# Fitting a nanobody to a helix and strand of Drosophila acylphosphatase

The site considered here on Drosophila acylphosphatase poses a problem of desolvation. A helix with several polar side chains lies beside a strand on which acidic and basic residues sit close together, and a binder must compensate for the water it strips from both. The binder is a 125-residue nanobody. All structures are computed, and every effect on binding is estimated from those models rather than measured.

Target sequence: MGIPDIRLLVTLDFEVYGHVQGLNLTKDTRDRCTKAGITGWVKNSKQGTIVGKMQGPKEEVDKMITWLSTEGSPGCQIDRCEVRNQGNLSRLDYKDFAIRF

Starting nanobody: QVQLQESGGGTVQPGGSLKLSCSAAPERSLSNMNVGWFRQAPGQEREFVAGILVSLGITYYADSVKGRFTISRDNAMNAVYLQMNSVKAEDTAVYYCAALDRPAVTRKEEDMNYWGQGTQVTVSS

Here is the predicted structure of the unmutated complex.
């Protein structure tokens, strides 16, 4: 008999400013999110930022925002990470985490 | 316009502890803000110490204070705290609370919208 795992699922949009493109940040974000059970997408923006959406367990999303905000991929210089459209979810809207172009 | 009030500063011996508080009036909730602590020692530029994205509870720290300082929030009291443990002489500074009025994680003082007046922390034997 299993006890349901009632983890809080959250959604947010993010945008990472700094010297953040051309350094594998989108690939590393996808890989980390995939391992963490986070779905959504990430891409390079025309403004030189990294933008995306994350949905998943709150603990894992919080870890990802912390990493994007303070470390990033090798060589990244993170100026700030903006978070928008935060909310709770009853179900995920995406099946995987993908890099968009 | 947000008025931030710091409290808890004072003199503490090396290895000791001190807790700083930063609060705002209830009508200006910190819950959608990023709140950080910065410090300035004499003759030095002001430097980032610790921050919290209040809505998510995400905390982050300068390397010099990791493992010794803990930032936390109290949404009921509309306050953010900095617990300073294992303090060192190098922690002597004026500590400033600052807030960015949108959800963002930043270490940069130029991103902050509001500042407290500062509270002195002195580490001496």
């Amino acid at each position: 008999m299993g006890i349901p795992d009632i983890r809080l699922l959250v959604t947010l949009d993010f945008e990472v400013y700094g010297h953040v493109q051309g350094l594998n940040l989108t690939k590393d974000t996808r890989d980390r999110c995939t391992k963490a059970g986070i779905t959504g997408w990430v891409k390079n923006s025309k403004q030189g930022t990294i933008v995306g959406k994350m949905q998943g367990p709150k603990e894992e999303v919080d870890k990802m925002i912390t990493w994007l905000s303070t470390e990033g991929s090798p060589g990244c210089q993170i100026d700030r990470c903006e978070v928008r459209n935060q909310g709770n979810l009853s179900r995920l809207d995406y099946k995987d985490f993908a890099i968009r172009f | 316009q947000v008025q931030l009030q710091e409290s808890g500063g004072g003199t503490v011996q090396p290895g000791g502890s001190l807790k700083l508080s930063c609060s705002a009036a209830p009508e200006r909730s910190l819950s959608n803000m990023n709140v950080g602590w910065f410090r300035q020692a004499p003759g030095q530029e002001r430097e980032f110490v610790a921050g919290i994205l209040v809505s998510l509870g995400i905390t982050y720290y300068a390397d010099s204070v990791k493992g010794r300082f803990t930032i936390s929030r109290d949404n009921a009291m509309n306050a953010v705290y900095l617990q300073m443990n294992s303090v060192k002489a190098e922690d002597t500074a004026v500590y400033y609370c600052a807030a960015l009025d949108r959800p963002a994680v930043t270490r940069k003082e130029e991103d902050m919208n509001y500042w407290g007046q500062g509270t002195q922390v002195t580490v001496s034997s």

Numbering is sequential along each chain and follows no antibody scheme. At the start, CDR3 pairs with the target strand through backbone hydrogen bonds from P103 to V83 and from V105 to C81. Binder R102 and K108 form salt bridges with target E82 and D79, while CDR2 touches the helix and the loop residue Q86. Each mutant is compared with the working design, the best found up to that point.

## CDR3 and the flanking loops

The CDR3 mutation D111->E is predicted to boost binding. Aspartate only grazes target R80, whereas glutamate, one methylene longer, forms a salt bridge with it, apparently outweighing a closer approach to the like-charged D79. Binder T106 also settles against R80, and R107 against T70. This mutant becomes the working design.

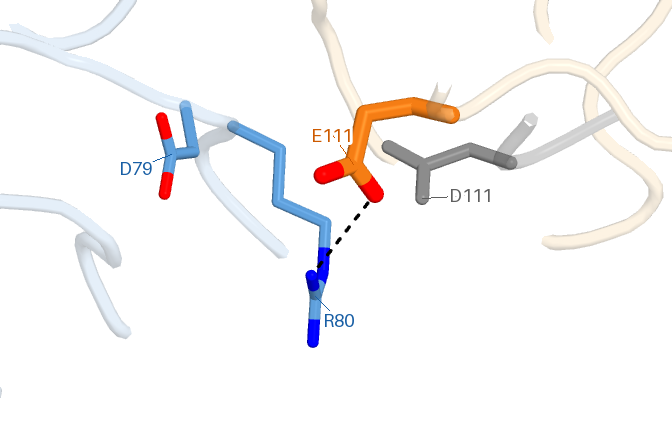
D111->E beside target D79 and R80, with the old side chain in gray, the new one in orange and target residues in blue. Dashes in these pictures mark polar contacts in a single prediction; some don't hold up in repeat predictions, and the text doesn't count them.

Combining S55->G in CDR2 with R107->F in CDR3 ranks far lower, and no reliable complex emerges. The serine lightly touches target Q86, and the arginine rests on T70. Glycine may loosen CDR2, or an aromatic ring may suit the polar helix poorly, but the effects cannot be separated.

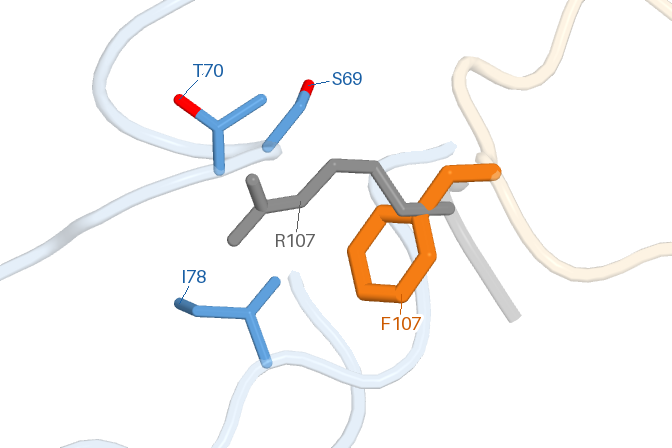
R107->F with target S69, T70 and I78.

With A104->G and R107->T in CDR3, predicted binding is greatly reduced. Both smaller residues give up packing: glycine merely brushes target C81 and E82, and threonine scarcely reaches T70. Glycine may also make the strand-pairing segment too flexible.

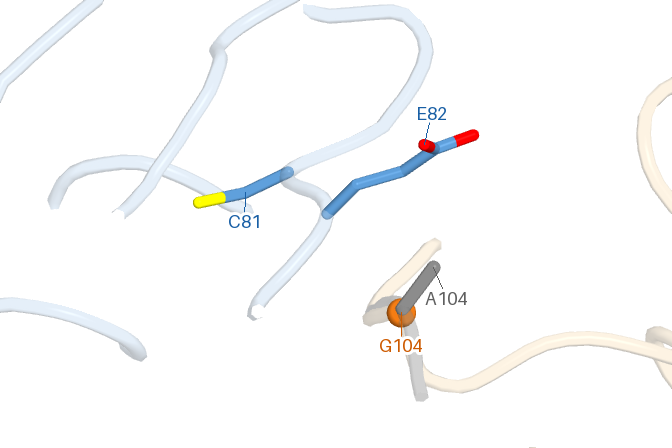
A104->G with target C81 and E82.

R28->I, in CDR1, leaves predicted binding essentially unchanged. Neither side chain makes a lasting contact with the target, so the working design keeps its arginine.

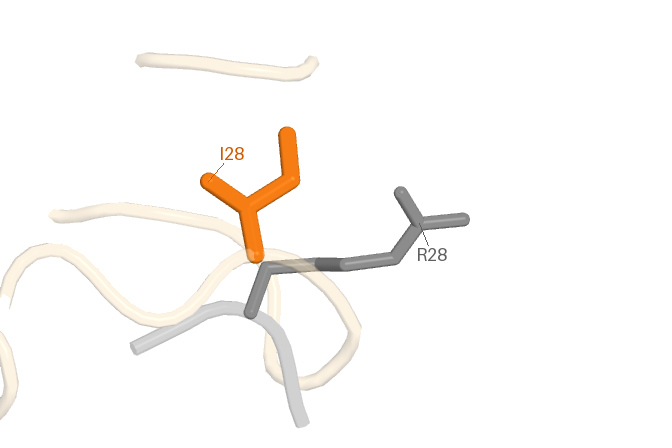
R28->I, with no target residue near enough to be drawn.

## The CDR3 loop along the target strand

The pair R102->E and R107->T ranks far lower and has no dependable binding mode. Beyond shortening the residue at target T70, it replaces the salt-bridge partner of target E82 with another acid. Repulsion is a plausible cause, although this mutant does not isolate it.

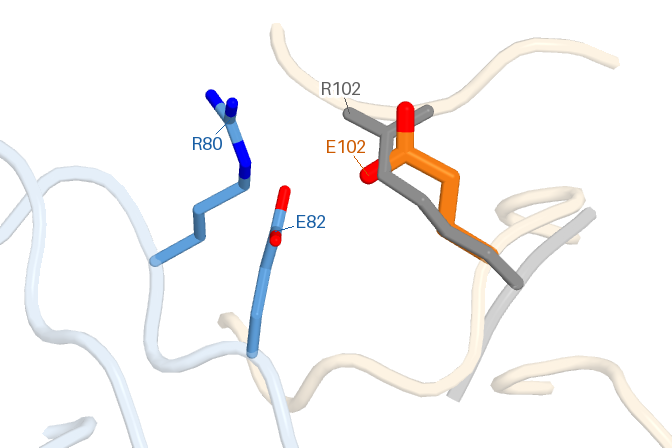
R102->E with target R80 and E82.

K108->M is predicted to diminish binding. Methionine still lies against target D79 but cannot form lysine's salt bridge, and binder R107 loses its packing on T70. A side chain of similar length seems insufficient without the positive charge.

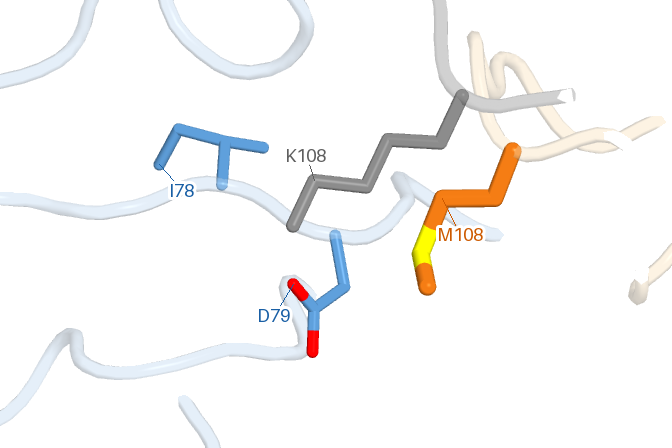
K108->M with target I78 and D79.

The P103->L mutant is predicted to bind much more weakly. Its backbone hydrogen bond to target V83 survives, but binder T106 loses its contacts with D79 and R80, and Y60 leaves T70. These distant losses suggest that leucine shifts how the nanobody sits.

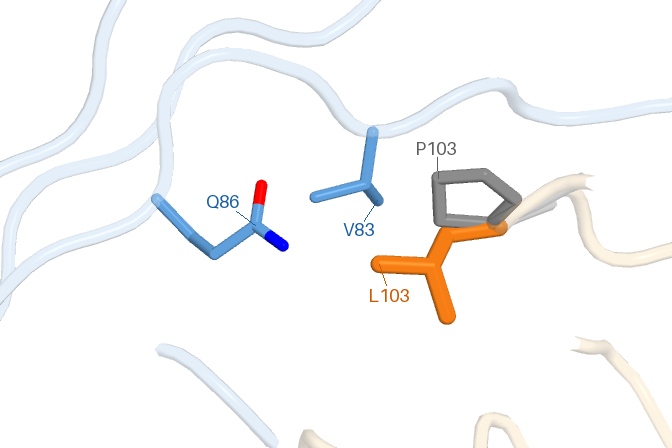
P103->L with target V83 and Q86.

Together, R102->K and P103->E rank higher. Lysine preserves the salt bridge to target E82 and adds packing against it, glutamate keeps the backbone bond to V83, and binder E111 now packs against D79. Proline is therefore dispensable, though neither mutation can be credited alone. Both enter the working design.

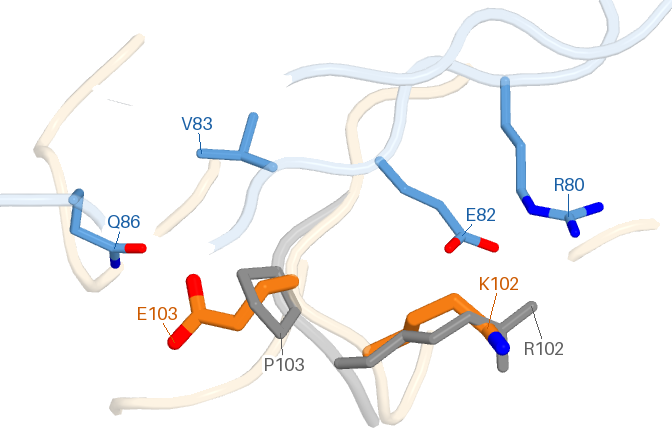
R102->K and P103->E with target R80, E82, V83 and Q86.

## CDR2 and the charged end of the strand

Introducing L56->P and Y60->W into CDR2 sharply reduces predicted binding, leaving no credible pose. In the working design, L56 lies against target Q86 and makes a backbone hydrogen bond to target K58, while Y60 rests on T70. Proline could distort the loop, and tryptophan could crowd the helix.

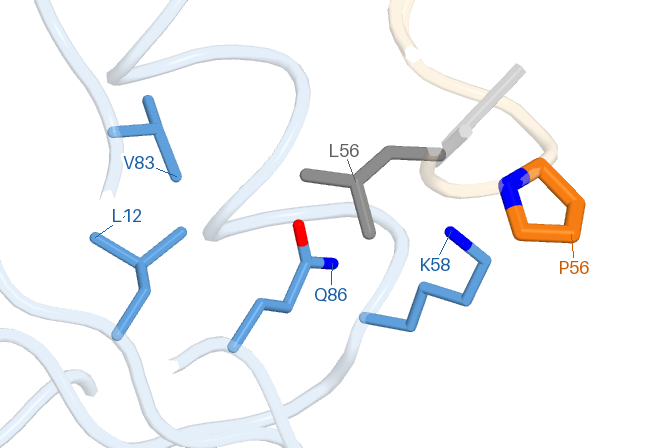
L56->P with target L12, K58, V83 and Q86.

The mutant carrying T59->Y in CDR2 and T106->N in CDR3 ranks far lower, again without a trustworthy complex. T59 hardly touches target T66, but T106 hydrogen-bonds to the backbone of D79 and packs against R80. Asparagine may fail to reproduce that geometry, or the bulky tyrosine may obstruct docking.

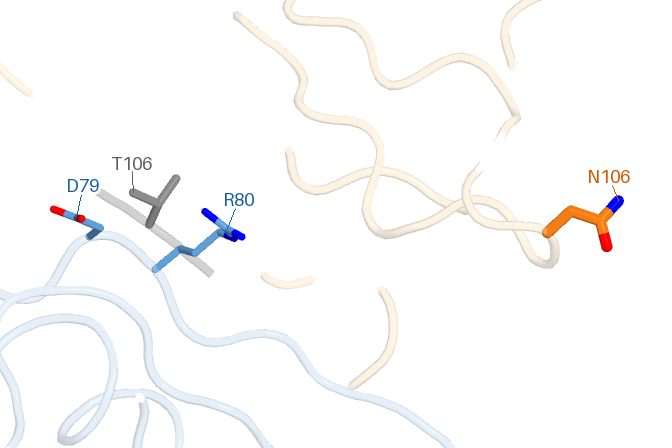
T106->N with target D79 and R80, the mutant superimposed on the earlier design's pose.

Predicted binding is reduced by R107->T with E111->L. Threonine only skims target T70, and leucine touches R80 without pairing with its charge. The salt bridge from binder K102 to target E82 also disappears, so weakened charge pairing is a likely contributor.

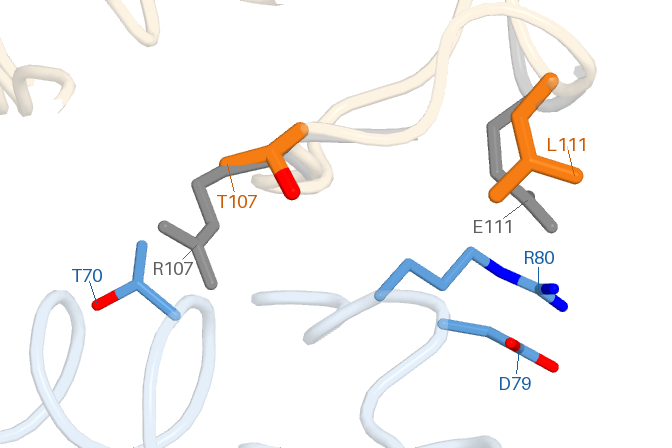
R107->T and E111->L with target T70, D79 and R80.

K108->R ranks about level with the working design and is not retained. Arginine reproduces both the packing and the salt bridge with target D79. Set beside the methionine result, this suggests that charge matters more here than the shape of the basic group.

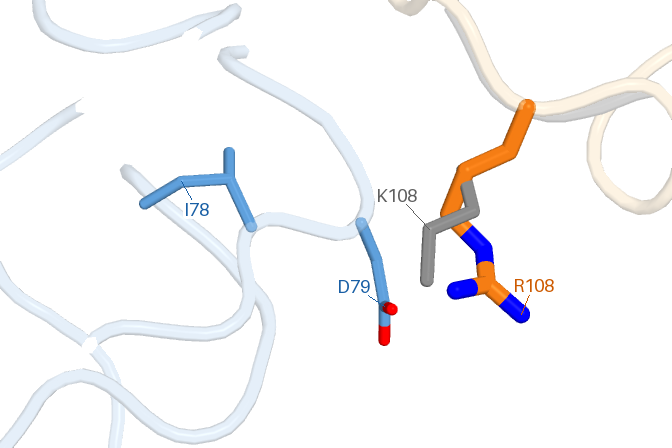
K108->R with target I78 and D79.

## The helix face and the neighbouring strand

For I58->M in CDR2, predicted binding is effectively unchanged. Either hydrophobic side chain covers target D62 and I65, and a new contact between binder V105 and I65 brings no evident benefit. Isoleucine stays.

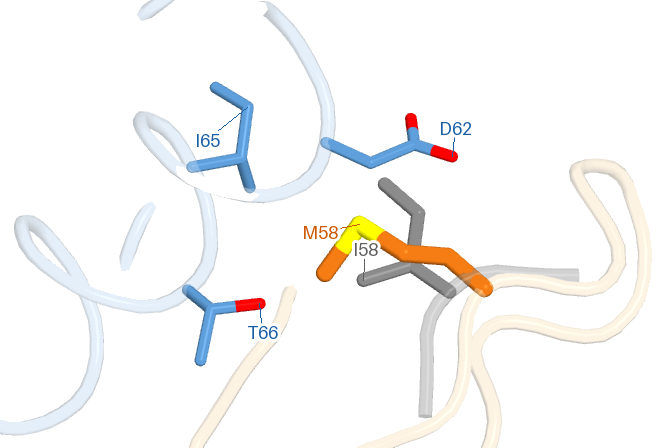
I58->M with target D62, I65 and T66.

The mutant with G57->D in CDR2 and R107->K in CDR3 is predicted to bind more tightly. Lysine keeps the packing on target T70 and adds a hydrogen bond to its backbone, while binder V105 gains contact with I65. Position 57 has no persistent target contact before or after, though an indirect effect is possible. Both mutations are carried forward.

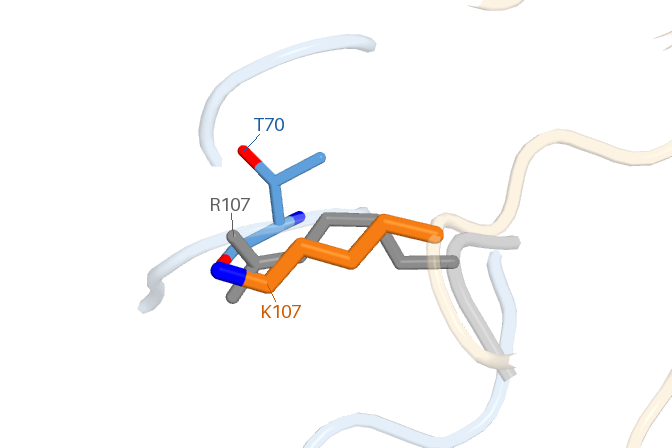
R107->K with target T70.

K102->R with K107->T ranks about the same, and the working design stands. Arginine maintains the salt bridge to target E82, and threonine packs against T70 without the hydrogen bond. Binder Y60 loses its T70 contact and K108 its D79 salt bridge, and the contacts do not explain why these losses cost so little. The tolerance of threonine here suggests that its partner mutations account for much of the earlier declines.

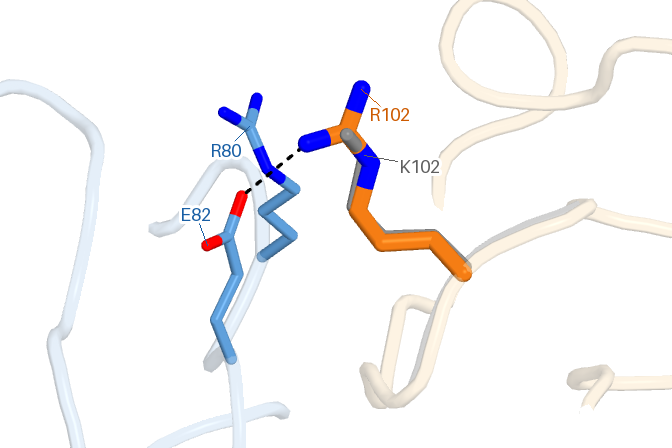
K102->R with target R80 and E82.

E103->T combined with V105->A ranks lower. Both backbone bonds to the strand persist, and threonine adds packing on target V83, but alanine loses valine's contacts with I65 and S69. Lost packing against the helix is the likelier explanation.

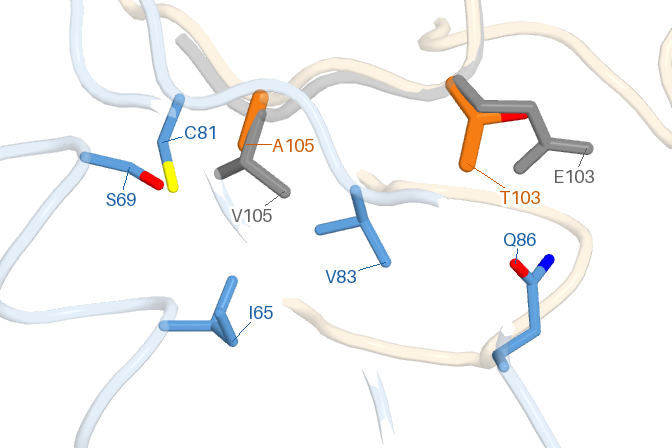
E103->T and V105->A with target I65, S69, C81, V83 and Q86.

L56->V together with K102->D is predicted to diminish binding severely, and the complex cannot be placed with confidence. Valine shortens the side chain that meets target Q86, while aspartate puts a negative charge where lysine pairs with E82. Both mutants with an acid at 102 thus fare badly, consistent with repulsion, although each carries a second mutation.

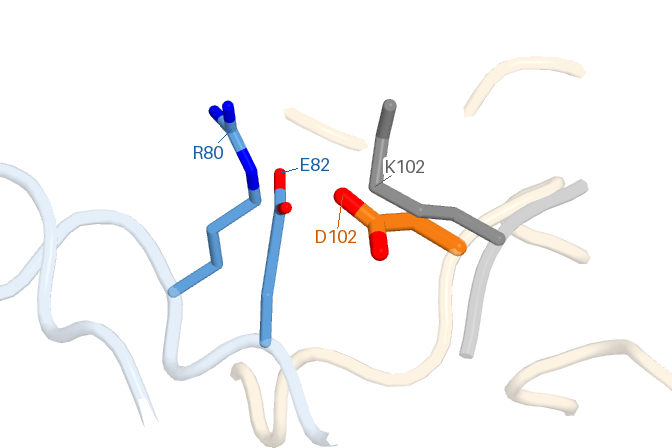
K102->D with target R80 and E82, the mutant superimposed on the earlier design's pose.

On its own, K102->R makes no appreciable difference to predicted binding and is not adopted. Arginine keeps the salt bridge and packing with target E82 and also leans on R80. Either base serves, which suggests that P103->E contributes to the earlier paired gain and that K107->T is nearly neutral.

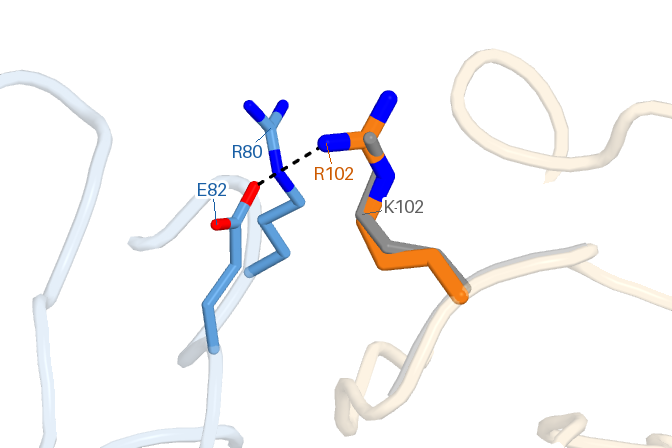
K102->R with target R80 and E82.

## The assembled interface

The best design overall carries G57->D, R102->K, P103->E, R107->K and D111->E. It ranks far higher than the starting nanobody, and its interface is predicted with confidence.

Final nanobody: QVQLQESGGGTVQPGGSLKLSCSAAPERSLSNMNVGWFRQAPGQEREFVAGILVSLDITYYADSVKGRFTISRDNAMNAVYLQMNSVKAEDTAVYYCAALDKEAVTKKEEEMNYWGQGTQVTVSS

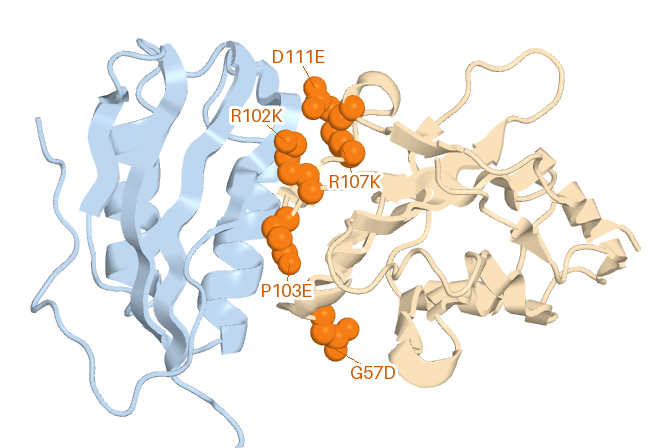
The final complex, with the target in pale blue, the binder in pale orange and side chains that differ from the start as orange spheres.

The predictions favor a CDR3 that pairs its backbone with target C81 and V83 and matches the strand's alternating charges. That means lysine or arginine at binder positions 102 and 108, facing E82 and D79, and glutamate at 111, long enough to reach R80. Between these, the favored design has glutamate at 103, alanine at 104 against E82, valine at 105 against I65 and S69, and threonine at 106 bonded to the D79 backbone. Lysine suits position 107, although threonine appears tolerated. In CDR2, isoleucine or methionine at 58 covers the helix, flanked by L56 at target Q86 and Y60 at target T70.

The clearest things to avoid are leucine at 103 and loss of the charge at 108. On the less direct evidence of paired mutations, the predictions also disfavor an acid at 102, a hydrophobic residue at 111, smaller side chains at 104 and 105, and changes that may reshape or crowd CDR2.